# Side-chain changes in a minibinder against a leucine-rich repeat protein

The target is a leucine-rich repeat domain-containing protein from Adlercreutzia, possibly just one domain of it.

Target sequence: MTLYKPSFGAERPKVITIPREFTGIADRAFEGWTSLQKVILPKGIEYIGHNAFNGCSSLQSVDIPKSVKEIGDWAFKECCSLRSVVIPEGVKKYPGLRSRGASTFDR

Starting binder: GEGEQEELKKILSLENLAKLFREIKRFAEENKLNLKKIKKNRKKVRKKLEKIKKRARTEEVRQMVEQHLAIVEMLFDYIIKKARQQ

Here is the predicted structure of the unmutated complex.
Amino acid sequence: MTLYKPSFGAERPKVITIPREFTGIADRAFEGWTSLQKVILPKGIEYIGHNAFNGCSSLQSVDIPKSVKEIGDWAFKECCSLRSVVIPEGVKKYPGLRSRGASTFDR
Amino acid sequence: GEGEQEELKKILSLENLAKLFREIKRFAEENKLNLKKIKKNRKKVRKKLEKIKKRARTEEVRQMVEQHLAIVEMLFDYIIKKARQQ
Repeated sequence: MTLYKPSFGAERPKVITIPREFTGIADRAFEGWTSLQKVILPKGIEYIGHNAFNGCSSLQSVDIPKSVKEIGDWAFKECCSLRSVVIPEGVKKYPGLRSRGASTFDR
Repeated sequence: GEGEQEELKKILSLENLAKLFREIKRFAEENKLNLKKIKKNRKKVRKKLEKIKKRARTEEVRQMVEQHLAIVEMLFDYIIKKARQQ
């Protein structure tokens, strides 16, 4: 099940726990969620789309499960409060993603 | 009062969110050829959650109902997209 950008103008919680039924985050799904501070990704998630968290300026942490195989370009662009994120080994990376495999990176 | 907010936290538990999620999926499967019924269920569920949101007096309860609204809408967006692909 792919989580898409919601069509309503919405409710944008500070913390969201993504249900286990979702195996992917669509492109731009959380784009511009400036109130989002923490996202809890399900263990079975397989991909994070392009710009998925672009502009999540309050996002402080993301634990990326080892199940993730792909992370799109600019997925964490403009995440001004995110100090680092650990990228699992074997993740396919697109241009614009600052990572070093299973190491952390800064924006 | 405080008692009302504690009752809302029980209604808005992660366990009850999981139950609501399963109920919405079941309804959609039972009505997979009827997009109109699925959209009506979306409106009904959202209306119930918006009523709860109006009763929220603490930041904690407000964040819990906002999480419910976000997750429910994401589920309905998925369901409606799949129904339109038929």

Every structure and binding outcome here is a computed prediction, not a measurement.

## Trial 1

The binder's isoleucine 71, which rests against the target's Ile16 and Pro19, changes to methionine. Which direction does predicted binding move?

Result: Downward, so the starting design remains the running best. The variant cannot be placed reliably on the target. A branched side chain may fit here better than a long, flexible one.

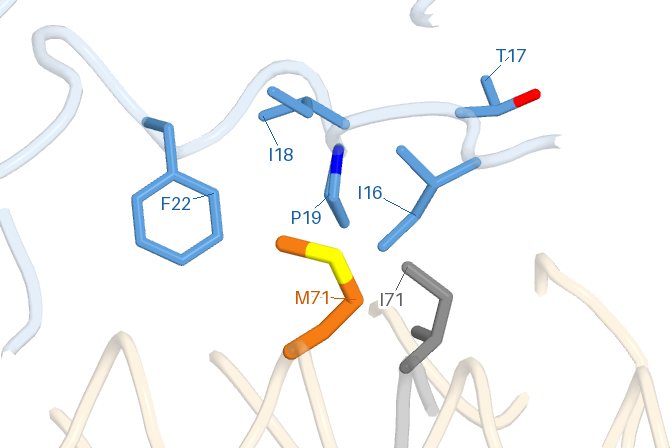
Isoleucine 71 to methionine, with the old side chain gray, the new one orange and target residues, including Ile16 and Pro19, blue. Here and below, any dashes link polar atoms that lie close in one sampled model; the text goes by what most predictions agree on, which may be fewer bonds.

## Trial 2

Methionine 74 changes to glutamine and tyrosine 78 to leucine. The methionine nestles among the target's Leu3, Pro6, Phe30 and Trp33, and the tyrosine meets its Met1. Is this predicted to be a worse binder than the running best?

Result: Yes, far worse, and both changes are dropped. No dependable complex emerges. A polar amide among hydrophobic residues is plausibly costly, but either change could be responsible.

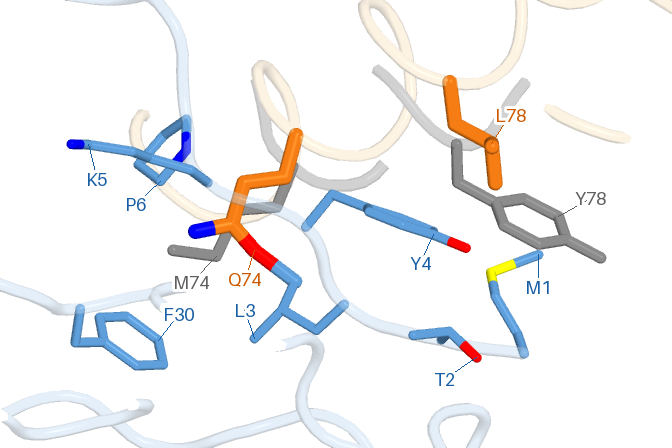
Methionine 74 to glutamine and tyrosine 78 to leucine, near target Met1, Leu3 and Phe30.

## Trial 3

Phenylalanine 21 changes to serine, methionine 74 to tryptophan and lysine 81 to serine. On the target, the phenylalanine touches Pro19, Glu21 and Phe22, the methionine the Phe30 cluster, and the lysine Tyr4. Does the variant lose predicted affinity?

Result: Yes, a great deal, and it is discarded. Its placement is uncertain, so lost hydrophobic contact at 21 and crowding at 74 are only possibilities.

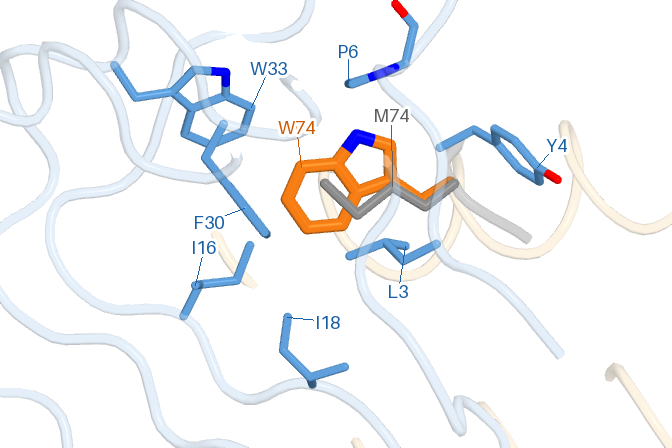
Methionine 74 to tryptophan, near target Leu3, Phe30 and Trp33.

## Trial 4

Arginine 46, lying against the target's Phe8, changes to tyrosine. Which way does modelled binding move?

Result: It stays about flat, and the running best stands. Tyrosine also touches Phe8, suggesting that either side chain serves. Binder Glu73 gains contact with target Pro6, while binder Lys53 loses its salt bridge to target Glu11.

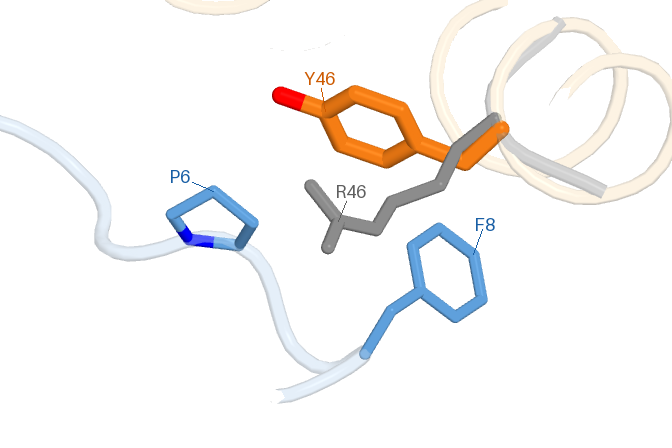
Arginine 46 to tyrosine near target Pro6 and Phe8, with the old binder overlaid on the new pose.

## Trial 5

Leucine 69 changes to asparagine, isoleucine 71 to phenylalanine and lysine 81 to tyrosine. On the target, the leucine touches Glu11, the isoleucine Ile16 and Pro19, and the lysine Tyr4. Is binding expected to be worse?

Result: Yes, much worse, and nothing carries forward. The model finds no trustworthy arrangement. A ring may be too bulky at 71, though this trial cannot single it out.

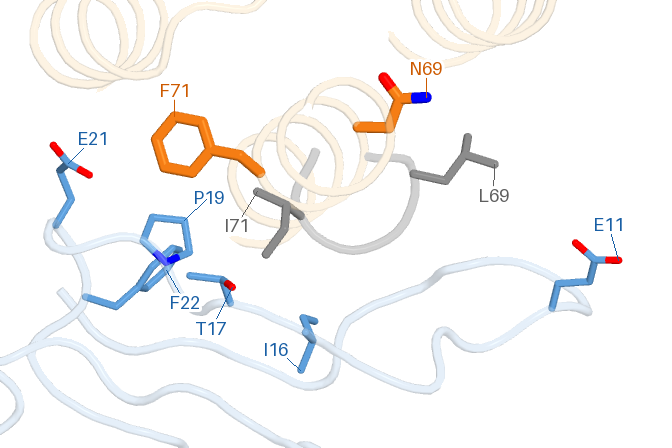
Isoleucine 71 to phenylalanine and leucine 69 to asparagine, near target Glu11, Ile16 and Pro19.

## Trial 6

Glutamate 66 changes to glutamine, isoleucine 71 to leucine and lysine 81 to histidine. The glutamate touches the target's Pro13 and like-charged Glu11, and the others sit as before. Is predicted affinity lost?

Result: No, it is roughly preserved, and the running best stays. Glutamine keeps contact with target Glu11, leucine keeps Ile16 and Pro19, and histidine adds a hydrogen bond to Tyr4. Leucine's tolerance fits a preference for branched aliphatic residues at 71.

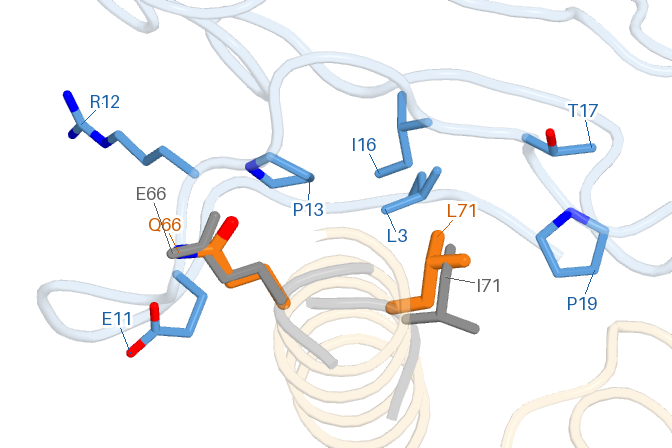
Isoleucine 71 to leucine and glutamate 66 to glutamine, near target Glu11, Ile16 and Pro19.

## Trial 7

Phenylalanine 21, against the target's Pro19, Glu21 and Phe22, changes to isoleucine. Lysine 81, against its Tyr4, changes to histidine. Where does predicted binding go?

Result: Sharply upward, making this the running best. Isoleucine keeps those partners and adds target Met1, while histidine hydrogen-bonds to Tyr4. The binder's Leu14, Leu17 and Arg22 now reach the target's Thr17, Pro19 and Glu21, respectively. The smaller residue may let helix 2 settle closer, but the two changes are not separated here.

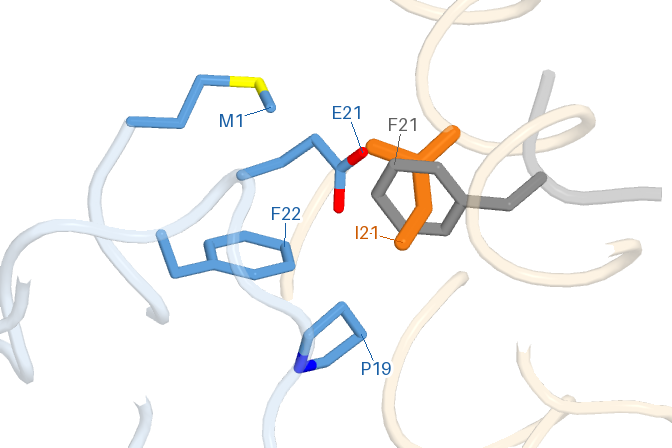
Phenylalanine 21 to isoleucine, near target Met1, Pro19, Glu21 and Phe22.

## Trial 8

Arginine 22 changes to serine, glutamine 63 to glutamate and glutamine 67 to histidine. The arginine forms a salt bridge with target Glu21. Gln63 hydrogen-bonds to the target backbone at Lys14 and Val15, and Gln67 at Thr17. Is the modelled binder worse?

Result: Yes, it is worse and is set aside. Histidine keeps the Thr17 bond, but serine and glutamate make no lasting contact. Those lost polar links probably contribute.

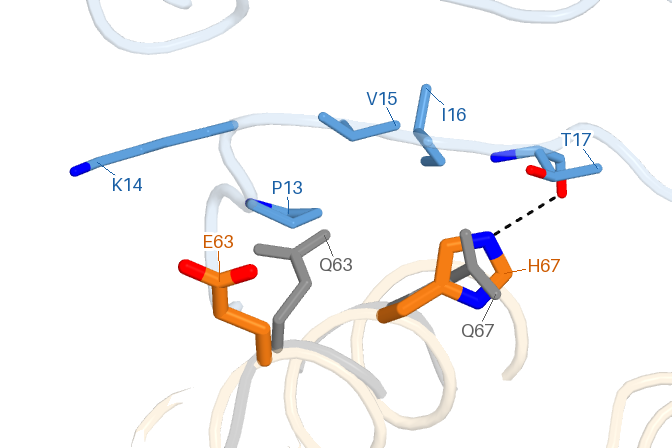
Glutamine 67 to histidine and glutamine 63 to glutamate, along target Pro13 to Thr17.

## Trial 9

Aspartate 77, which touches the target's Pro6 and hydrogen-bonds to its Ser7, changes to glutamate. Does the variant lose predicted affinity?

Result: No, it gains greatly and becomes the running best. Glutamate only grazes target residues Tyr4 to Ser7, so its own contacts do not explain the gain. Its extra length may allow the new backbone hydrogen bond between binder Met74 and target Tyr4.

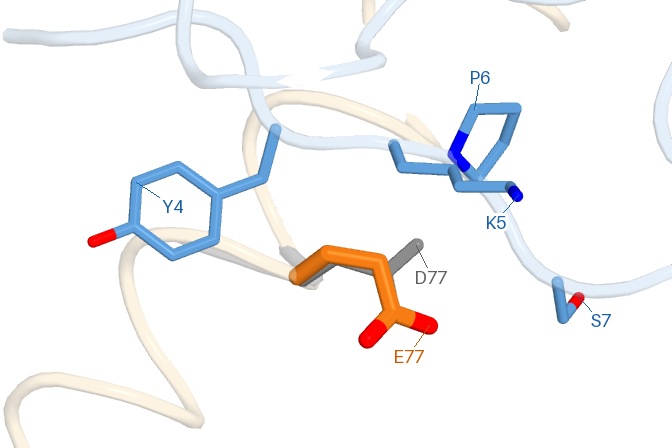
Aspartate 77 to glutamate, beside target Tyr4 to Ser7.

## Trial 10

Alanine 18 changes to arginine, glutamate 66 to leucine and leucine 69 to tyrosine. The alanine brushes the target's Glu21, and the other two touch its Glu11. Which direction does computed binding move?

Result: Upward, and all three changes carry forward. Arginine lies along target Pro19 and Arg20 and, despite that nearby positive charge, pairs with Glu21. Leucine covers target Glu11 and Pro13, tyrosine has no stable partner, and binder Arg62 replaces Lys53 in bridging to Glu11. Better charge matching may explain the joint gain.

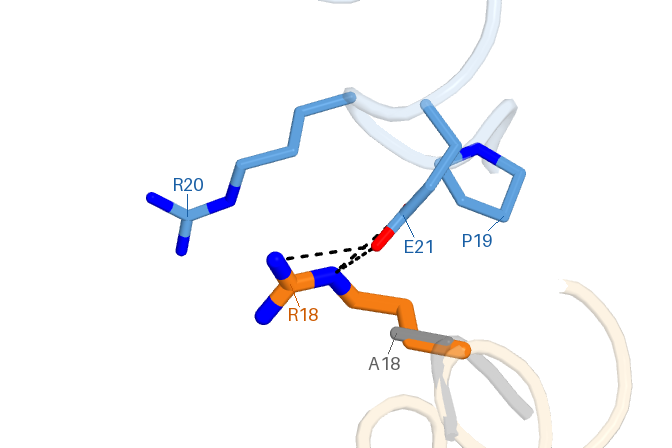
Alanine 18 to arginine, near target Pro19, Arg20 and Glu21.

## Trial 11

Isoleucine 21, touching the target's Met1, Pro19, Glu21 and Phe22, changes back to phenylalanine. Is predicted binding worse than in the running best?

Result: Yes, so isoleucine stays. The ring reaches the same residues, but binder Leu17 and Arg18 lose contact with target Pro19. This isolates position 21 and suggests that extra bulk holds its neighbours away.

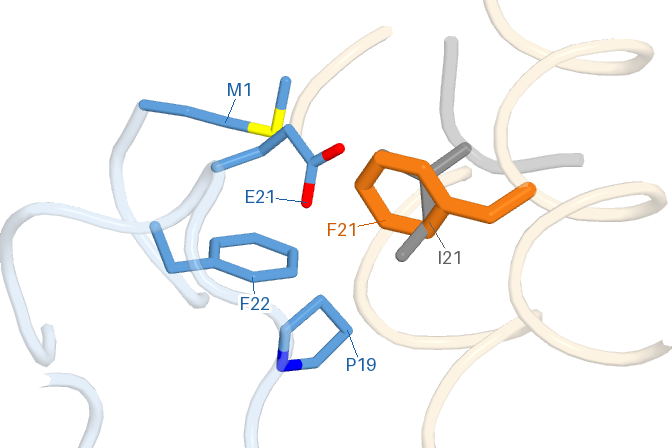
Isoleucine 21 to phenylalanine, near target Met1, Pro19, Glu21 and Phe22.

## Trial 12

Lysine 25, against target Met1, changes to asparagine. Arginine 62, salt-bridged to target Glu11, changes to glycine. Does modelled affinity fall?

Result: No, it is about the same, and neither change is kept. Asparagine still meets Met1. The Glu11 bridge disappears, perhaps offset by one between binder Glu59 and target Lys14.

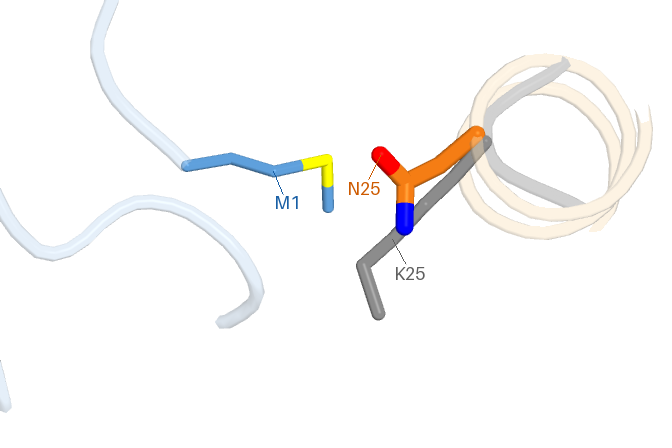
Lysine 25 to asparagine, beside target Met1.

## Trial 13

Lysine 25, against target Met1, changes to valine. Valine 72, which has no regular target partner, changes to serine. Which way does predicted binding move?

Result: Essentially nowhere, leaving the running best in place. Valine retains Met1 and serine stays off the target. The Met1 contact seems undemanding about side-chain type.

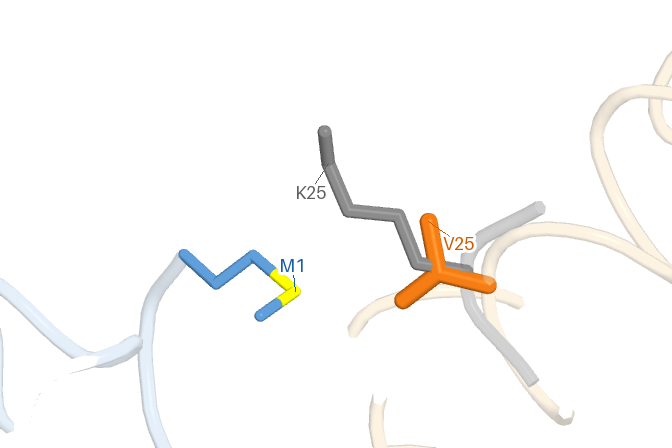
Lysine 25 to valine, beside target Met1.

## Trial 14

Methionine 74 changes to phenylalanine, leucine 75 to lysine and tyrosine 78 to isoleucine. On the target, the methionine touches Leu3, Tyr4, Pro6, Ala29, Phe30 and Trp33, the leucine Phe22, and the tyrosine Met1, Thr2 and Tyr4. Is this expected to bind worse?

Result: Yes, far worse, and it is dropped. All three new residues touch target Phe22, but positions 74 and 78 let go of the target's N-terminal stretch, including the Tyr4 backbone bond. That loss is a likely cause, though no single change can be blamed.

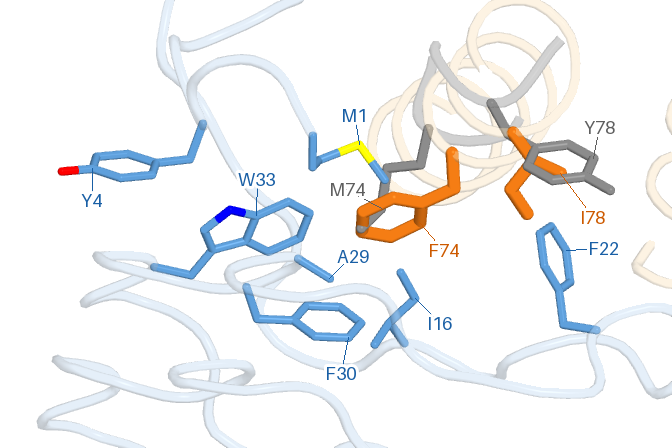
Methionine 74 to phenylalanine and tyrosine 78 to isoleucine, near target Tyr4, Phe22 and Trp33.

## Trial 15

Lysine 25 changes to arginine, arginine 62 to lysine and glutamine 67 to serine. On the target, the first touches Met1, the second pairs with Glu11, and the third meets Ile16 and the Thr17 backbone. Is predicted affinity lost?

Result: No, it roughly holds, and the running best is unchanged. Arginine keeps Met1, lysine misses Glu11, and serine shifts to target Pro13. New contacts from binder Ile71 and Leu75 to target Ile18 and Met1 may compensate.

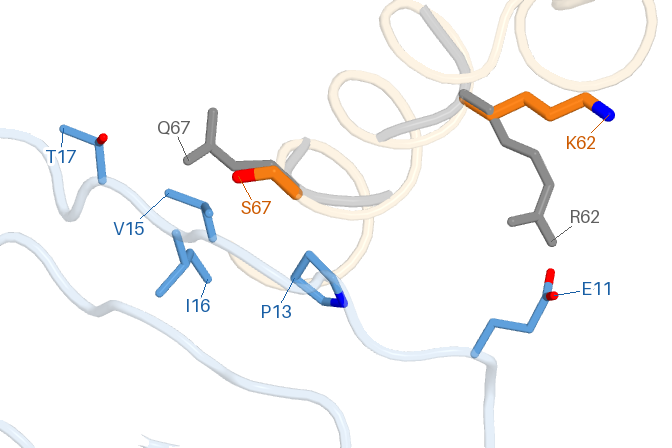
Glutamine 67 to serine and arginine 62 to lysine, near target Glu11, Pro13 and Thr17.

## Trial 16

Glutamate 73, which just skims the target's Pro6, changes to methionine. Which direction does modelled binding move?

Result: It stays about level, so glutamate remains. Methionine reaches target Phe8 while binder Ile71 loses target Leu3, possibly an even trade.

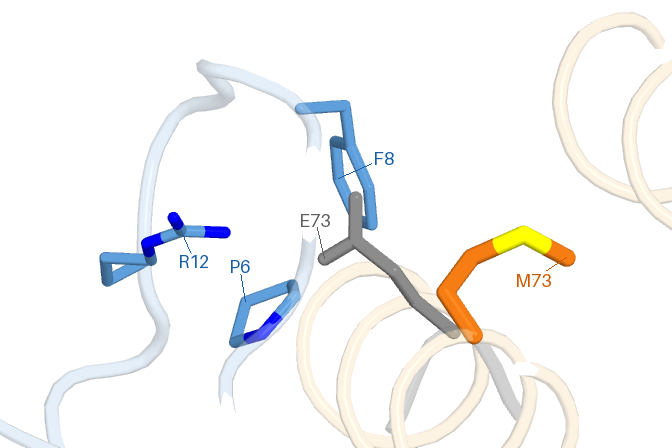
Glutamate 73 to methionine, near target Pro6, Phe8 and Arg12.

## What this target wants

The overall best comes from trial 10 and includes the changes of trials 7 and 9. It is predicted to bind far better than the start.

Final binder: GEGEQEELKKILSLENLRKLIREIKRFAEENKLNLKKIKKNRKKVRKKLEKIKKRARTEEVRQMVLQHYAIVEMLFEYIIHKARQQ

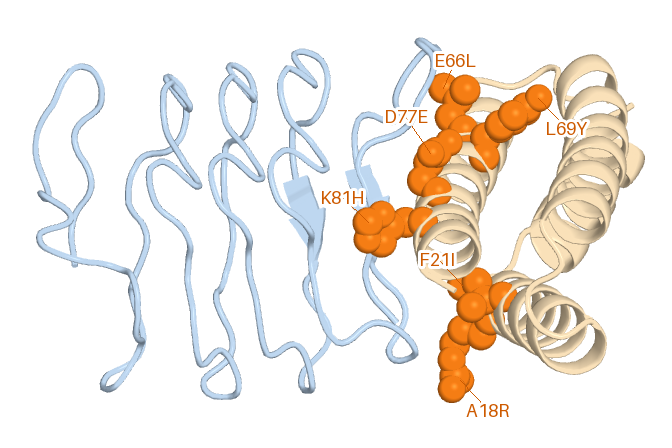
The final complex, with the target pale blue, the binder pale orange and side chains that differ from the start as orange spheres.

The predictions favor a hydrophobic core on the binder's helix 4: branched, aliphatic Ile71 against target Ile16 and Pro19, flexible Met74 among target Leu3, Pro6, Phe30 and Trp33, and Tyr78 along the target's N-terminus. Every variant replacing Met74 or Tyr78 fares far worse, though always with accompanying changes. Beside this core, they strongly favor glutamate over aspartate at 77, and on helix 2, isoleucine over phenylalanine at 21.

Evidence from combined changes supports arginines at 18 and 22 near target Glu21, leucine at 66 beside target Glu11, glutamine at 63 for backbone hydrogen bonding, and histidine at 81 against target Tyr4. Binder positions 25, 46, 62 and 73 appear tolerant. The predictions argue against methionine at 71 and, less certainly, against aromatic rings at 71 or 74 and polar replacements in the hydrophobic core.